The target is a YD repeat-containing protein from Antricoccus suffuscus: MRTADTDATYYRTAATMAYPCGRLLRVTDDGTLAVYDQQQWRALGRAADVPDGAHAITAREASERVGQNA

The starting nanobody, numbered sequentially along its chain: QVQLVETGGGLVQAGGSLRLSCVASGGTSSINIMGWFRQAPGKERDFVAGILIRSGSAYYQDSVKGRFTISRDNAKNTVYLQMNSLKPEDTAVYYCKAIALSSSDSGGTYSVWGRGTLVTVSS

Co-folded model of the target and the binder:
């Protein structure tokens, strides 16, 4: 069970044809929703805009995804 | 399945105050983010205020900063919206929204909305 153990700061979106491994999202304490894109965090909107079907992940998992894409 | 019920709406004169409550039930430990939105007649549903449940950090639409405060009581599974210095343009149906986590691996995040509570601010 992945969801109960996370801070809900990071998410991985559902797989799509354009993003077969999903996209990495971050919610910061100011309520900003951002996506990791082209080695940068790009703001998308507010925390309340987290899309349906995303999966909460740990900060360690998020760091690993950033390192793999760097 | 998470359910949300808003209360506290009503009629108030401009300059007045009102406190809305949103009581969550059903799987409430899965809720990560809650917020308030509002919809005036003929307009789209607009963000008002949000709160990150675990940290308690709050964030606001610019037009309500300094007048509205979102807060939580996790023991009661309730989020509040304290609305001060109300203006006629604050007239809207106010909706509570939660983003919760499905227990299913295939489910992921899902959004839940309350039925809304009407706030009317008379000039």
């Amino acid at each position: 069970m992945r969801t109960a153990d996370t801070d809900a700061t990071y998410y991985r979106t559902a797989a799509t044809m354009a993003y077969p491994c999903g996209r990495l999202l971050r919610v910061t304490d100011d309520g900003t929703l951002a996506v990791y894109d082209q080695q940068q965090w790009r703001a998308l909107g507010r925390a309340a805009d987290v899309p349906d079907g995303a999966h909460a992940i740990t900060a360690r998992e998020a760091s690993e995804r950033v390192g793999q894409n760097a | 399945q998470v359910q949300l019920v808003e209360t506290g709406g009503g009629l108030v004169q401009a300059g007045g105050s009102l406190r809305l409550s949103c009581v969550a039930s059903g799987g409430t430990s899965s809720i990560n983010i809650m917020g308030w939105f509002r919809q005036a007649p003929g307009k789209e549903r607009d963000f008002v205020a949000g709160i990150l449940i675990r940290s308690g950090s709050a964030y606001y639409q610019d037009s309500v900063k300094g007048r509205f405060t979102i807060s939580r009581d996790n023991a009661k599974n309730t989020v509040y919206l304290q609305m001060n210095s109300l203006k006629p343009e604050d007239t809207a149906v106010y909706y509570c929204k939660a983003i919760a986590l499905s227990s299913s691996d295939s489910g992921g995040t899902y959004s839940v909305w309350g039925r809304g509570t009407l706030v009317t601010v008379s000039s």

Every structure and outcome described here was predicted by computer, and none was measured.

The first trial was Y59V+S111T. The binder's Tyr59, in CDR2, lay against target Asp30, Gly31, Arg46 and Ala47 and hydrogen-bonded to the Ala48 backbone, while Ser111 in CDR3 bonded to target Asp52. The pair was predicted to be strongly deleterious, leaving no reliable binding pose. Valine probably could not replace tyrosine's reach and hydroxyl, though either substitution could have been responsible.

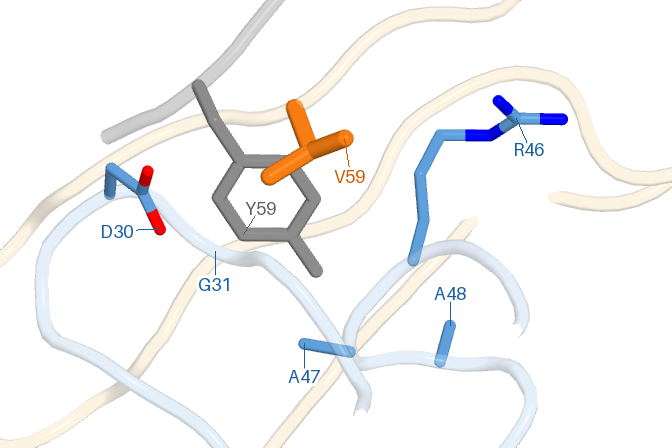
Y59V, with the old side chain gray, the new one orange, and target Asp30, Gly31, Arg46, Ala47 and Ala48 blue. The close-ups each come from a single predicted structure, whose polar contacts are dashed; the text follows the consensus of the predictions, so the two can differ.

Next came L52R+T109Y. Leu52 in CDR2 touched target Val27 and Asp29. Thr109 in CDR3 sat against target Tyr11 and Ala54 and hydrogen-bonded to the backbone of Pro51, Gly53 and Ala54. The predicted effect was severely deleterious, and the nanobody could not be placed with confidence. Tyrosine may have been too bulky so close to the target's backbone.

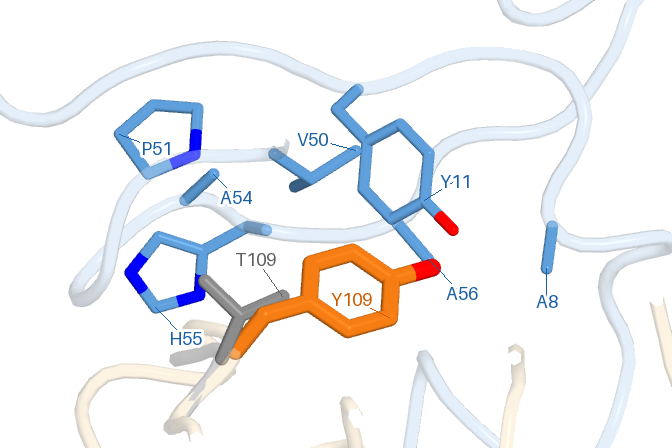
T109Y overlaid on the earlier pose, near target Tyr11, Pro51 and Ala54.

K97Y+L101Q+T109A changed three CDR3 residues: Lys97, which hydrogen-bonded to the target's Ala48 backbone, Leu101, which rested on target Ala56, and Thr109 again. This was predicted to be highly deleterious. No dependable complex emerged, perhaps because an amine, a hydroxyl and a hydrophobic contact were given up together.

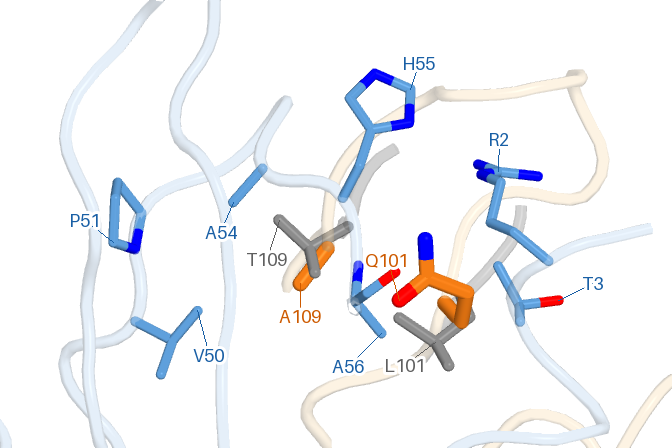
T109A and L101Q on the earlier pose, with target Val50, Pro51, Ala54 and Ala56.

Y59L+S111A returned to the binder's tyrosine beside target Gly31 and its serine at target Asp52. The combination was predicted to be strongly deleterious and gave no trustworthy pose. Both substitutions removed a hydrogen-bonding hydroxyl, a plausible cost at these polar contacts.

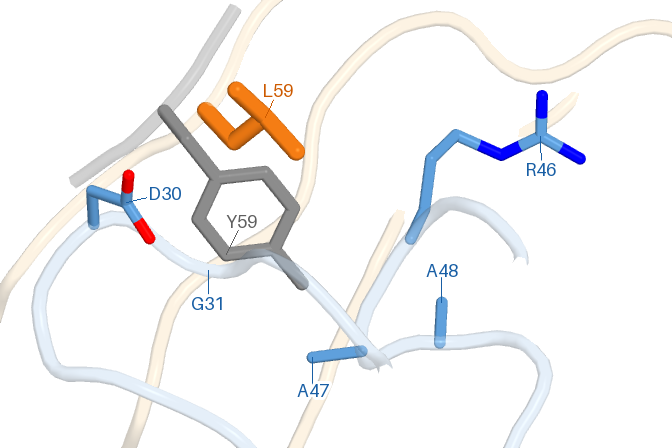
Y59L beside target Asp30, Gly31 and Arg46 to Ala48.

In K97H+S104N, the binder's Lys97, bonded to target Ala48, changed along with Ser104, a CDR3 residue without a steady target contact. A large deleterious effect was predicted, with the binding mode unresolved. Histidine may have been too short to reach the target's backbone, although a change in loop shape from Asn104 was also possible.

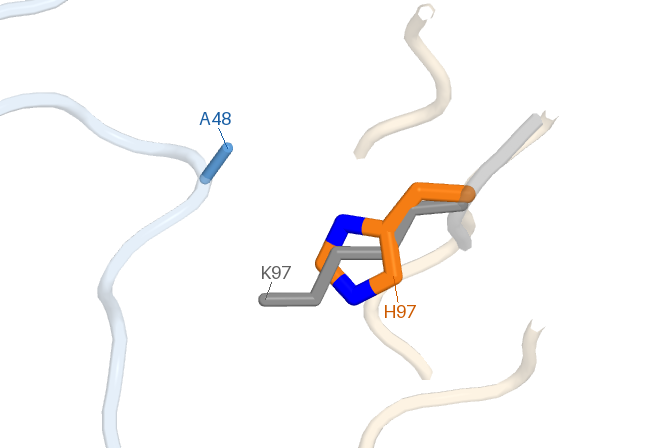
K97H superimposed on the earlier pose, with target Ala48.

L52A+S103D+G108E shortened the binder's leucine at target Val27 and added two acids to CDR3. There, Ser103 had no consistent partner and Gly108 only grazed target Gly53, Ala54 and His55. The set was predicted to be severely deleterious, and no convincing pose was found. Lost packing could explain this, as could extra negative charge facing an aspartate-rich site.

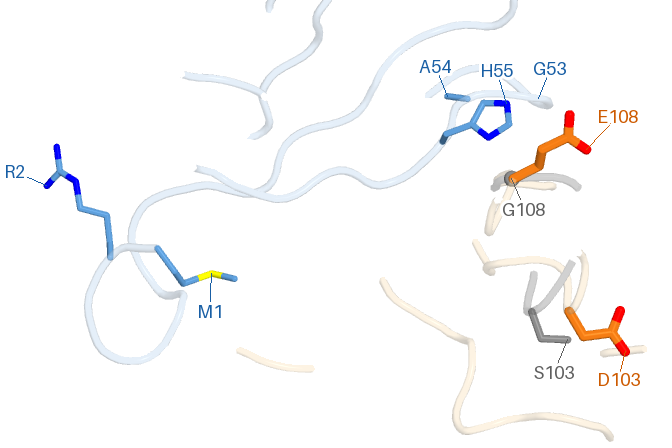
G108E and S103D with target Met1, Arg2 and Gly53 to His55.

L52Y+D105S+S111G enlarged that same leucine, replaced CDR3's Asp105, which brushed target His55, and removed the serine side chain at target Asp52. The prediction was again strongly deleterious. With no reliable structure to inspect, crowding at binder position 52 and a lost hydrogen bond at 111 remained only possibilities.

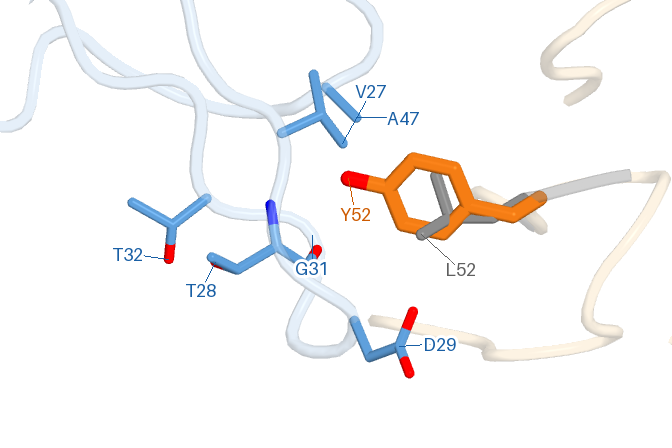
L52Y laid onto the earlier pose, near target Val27, Asp29 and Gly31.

L52T+Y59W altered two CDR2 residues that together covered target Val27 and Asp29 to Gly31. These substitutions were predicted to be highly deleterious, and the nanobody's placement became uncertain. Keeping an aromatic ring at position 59 was not enough in this pairing, possibly because tryptophan is wider and lacks tyrosine's hydroxyl.

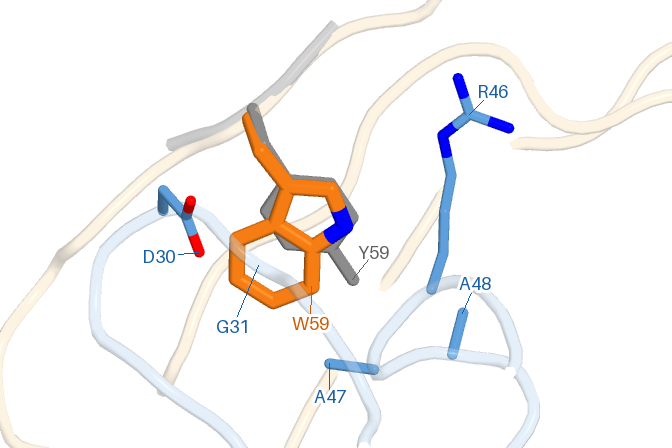
Y59W among target Asp30, Gly31 and Arg46 to Ala48.

I33F+I99Y+S103P followed. Ile33 in CDR1 touched target Ala47, Ile99 in CDR3 touched target Ala48 and Val50, and the binder's Ser103 had no lasting contact. The trio was predicted to be deleterious by a wide margin, with no credible pose. Two rings may have overfilled the space by the target's Ala47 to Val50 loop, or proline may have distorted CDR3.

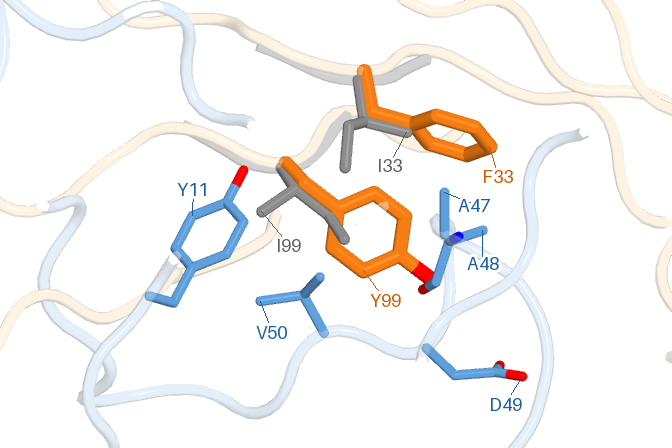
I99Y and I33F on the earlier pose, with target Tyr11 and Ala47 to Val50.

G107L+T109V replaced a CDR3 glycine that skimmed target Gly53 and His55, along with the threonine bonded to the target's backbone. The pair was predicted to be beneficial and became the running best. Leu107 packed against target Ala56 and formed a backbone-to-backbone hydrogen bond with it. Val109 lost the hydroxyl's bonds but kept its main-chain bonds and packing, and it picked up target Val50 as the binder's Ile99 lost that contact. Longer pairing along the target's Gly53 to Ala56 strand likely helped, with valine preserving threonine's branched shape.

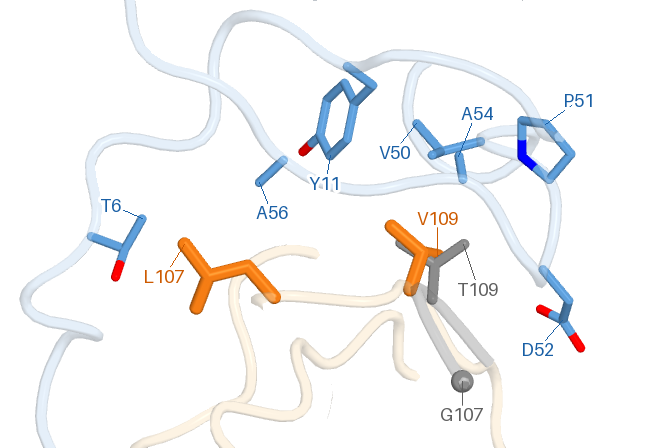
T109V and G107L with target Tyr11, Val50, Ala54 and Ala56.

On that background, N32I+I99V changed CDR1's Asn32, which hydrogen-bonded to target Tyr11, and trimmed the binder's isoleucine at target Ala48. A beneficial effect was predicted, and both substitutions were carried forward. Ile32 nestled against target Ala8 and Tyr11, while Val99 still reached target Ala48. Hydrophobic packing may have suited this patch better than a hydrogen bond competing with water, though neither substitution was tested alone.

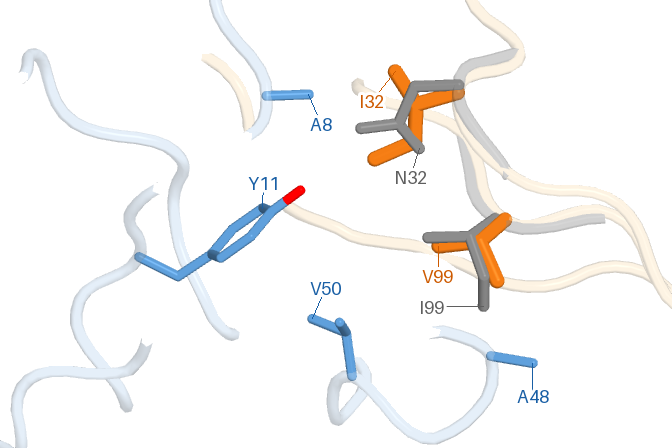
N32I and I99V with target Ala8, Tyr11, Ala48 and Val50.

L107G+V109T+S111P restored the binder's original residues at target Ala56 and Ala54 and replaced the serine bonded to target Asp52. This was predicted to be severely deleterious, and no dependable pose remained. Proline has neither serine's hydroxyl nor a backbone NH, so it probably disrupted the bonds to Asp52. Losing Leu107 may have added to the cost.

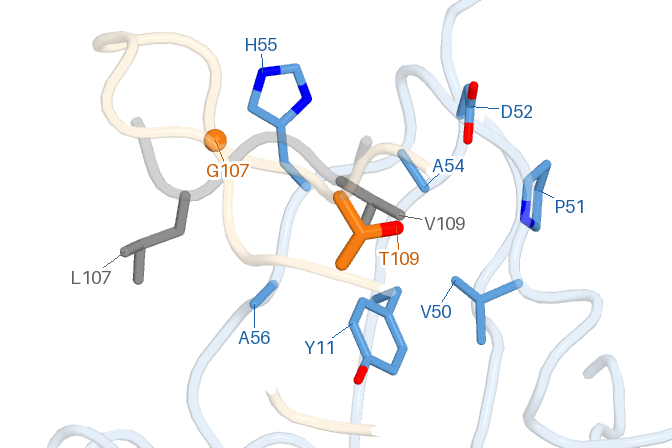
V109T and L107G overlaid on the earlier pose, with target Tyr11, Val50, Ala54 and Ala56.

I33Q+I53A+L107G involved all three CDRs. In the running best, Ile33 touched target Ala47 and Ala48, Ile53 touched target Met1, and Leu107 paired with target Ala56. The predicted outcome was strongly deleterious. The nanobody adopted a different pose, with Gln33 against target Tyr19, Pro20 and Cys21 and bonded to the Cys21 and Gly22 backbone. Its Ala53 and Gly107 merely grazed target Gln68 and Gln38, respectively. Removing three hydrophobic side chains probably made the original site less favorable.

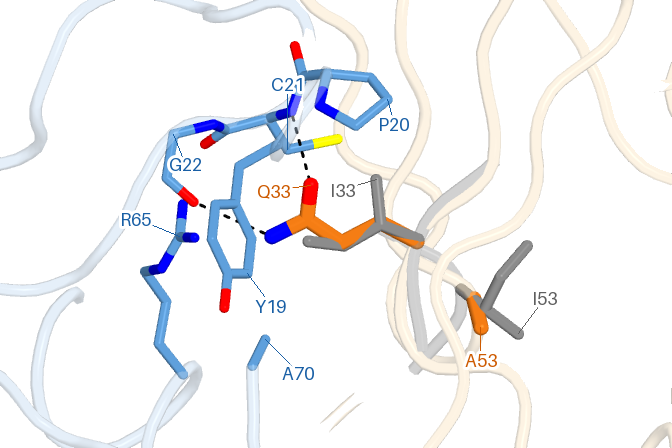
I33Q and I53A, with the earlier binder laid onto the variant's pose, near target Tyr19 to Gly22.

I33V+L101F shrank the binder's isoleucine at target Ala47 and Ala48 and enlarged its leucine at target Ala56. Together they were predicted to be highly deleterious. Both new residues kept those partners, but the pose shifted, separating binder Ile32 from target Ala8 and Tyr11, and binder Met34 from target Met1. The phenylalanine ring may have pried CDR1 away.

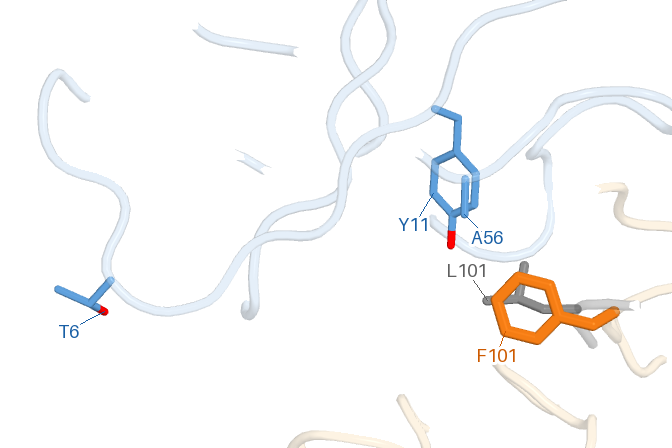
L101F near target Thr6, Tyr11 and Ala56.

L107Y+G108R+V109T rewrote a stretch of CDR3, where Leu107 paired with target Ala56, Gly108 lightly touched target Ala54 and His55, and Val109 met target Tyr11, Val50 and Ala54. The result was predicted to be beneficial, making it the running best. Tyr107 kept leucine's contacts, Arg108 lay along target Gly53 and His55, and Thr109 regained its side-chain bonds to the target's backbone while retaining valine's packing. Elsewhere, binder Phe47 gained contact with target Ala48 as Val99 lost it, and binder Asp105 lost a backbone bond to target His55. Fuller coverage of the strand was the likely advantage, though no single substitution could be credited.

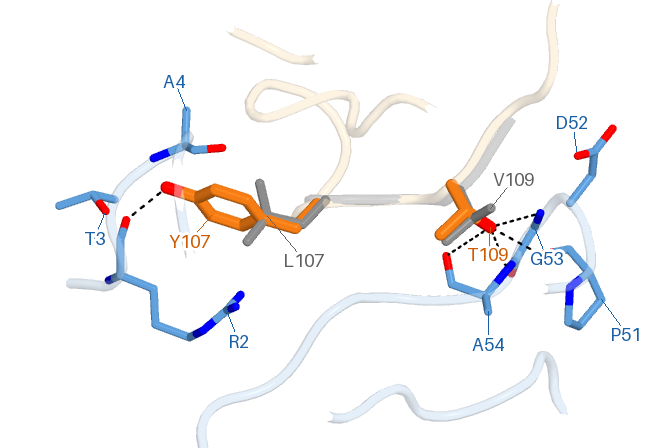
V109T and L107Y with target Arg2 to Ala4 and Pro51 to Ala54.

Y59N+R108I+S111K replaced the binder's tyrosine at target Gly31, its new arginine at target His55 and its serine at target Asp52. A strongly deleterious effect was predicted. In a shifted pose, Asn59 scarcely reached target Asp30, Gly31 and Arg46, Ile108 kept arginine's partners, and Lys111 lay against target Asp52, bonding only through its own backbone. Binder Ser55 and Ser57 gained bonds to target Asp29, but contacts with target Ala8, Ala48 and His55 were lost elsewhere. Losing the tyrosine's broad contact probably contributed.

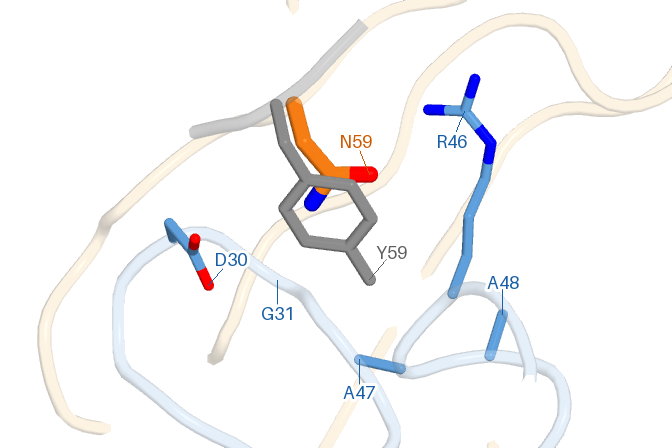
Y59N with target Asp30, Gly31 and Arg46 to Ala48.

K97R+S111G changed the binder's hydrogen-bond partners for target Ala48 and Asp52. The pair was predicted to be severely deleterious, yielding no reliable complex. Arginine preserved the charge but may have fitted poorly, while glycine removed a hydroxyl and may have loosened CDR3.

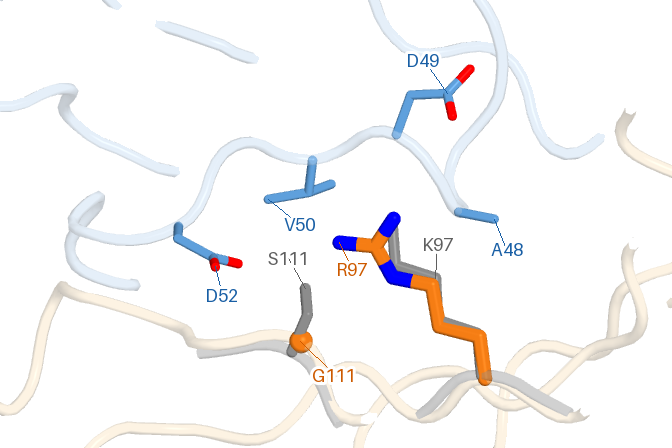
K97R and S111G on the earlier pose, with target Ala48, Asp49, Val50 and Asp52.

The overall best design carried N32I+I99V+G107Y+G108R, together predicted to be strongly beneficial relative to the start, with a confidently modelled interface: QVQLVETGGGLVQAGGSLRLSCVASGGTSSIIIMGWFRQAPGKERDFVAGILIRSGSAYYQDSVKGRFTISRDNAKNTVYLQMNSLKPEDTAVYYCKAVALSSSDSYRTYSVWGRGTLVTVSS

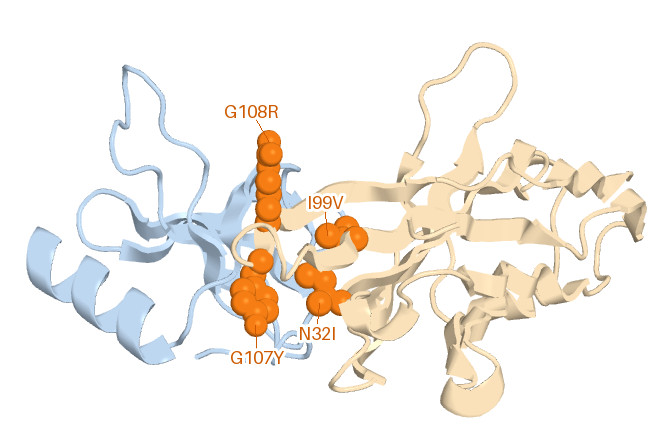
The final complex, with the target pale blue, the binder pale orange and side chains that differ from the start as orange spheres.

The predictions favored a binder whose CDR3 ran along the target's Gly53 to Ala56 strand. That meant leucine or tyrosine at binder position 107, a small branched threonine or valine at 109, and serine at 111 to bond with target Asp52. The best design also covered target His55 with Arg108.

The target's Arg46 to Ala48 segment formed a second anchor, with binder Tyr59 and Lys97 hydrogen-bonding to its backbone and Ile33 and the framework's Phe37 and Phe47 packed around it. Medium-sized aliphatic residues were favored nearby: Ile32 at target Ala8 and Tyr11, Leu52 at target Val27, and Leu101 at target Ala56.

The predictions disfavored every combination that replaced binder Ile33, Leu52, Tyr59, Lys97, Leu101 or Ser111, as well as those putting tyrosine at 99 or 109. Because the substitutions always came in groups, these are positions to treat cautiously, with their individual importance still uncertain.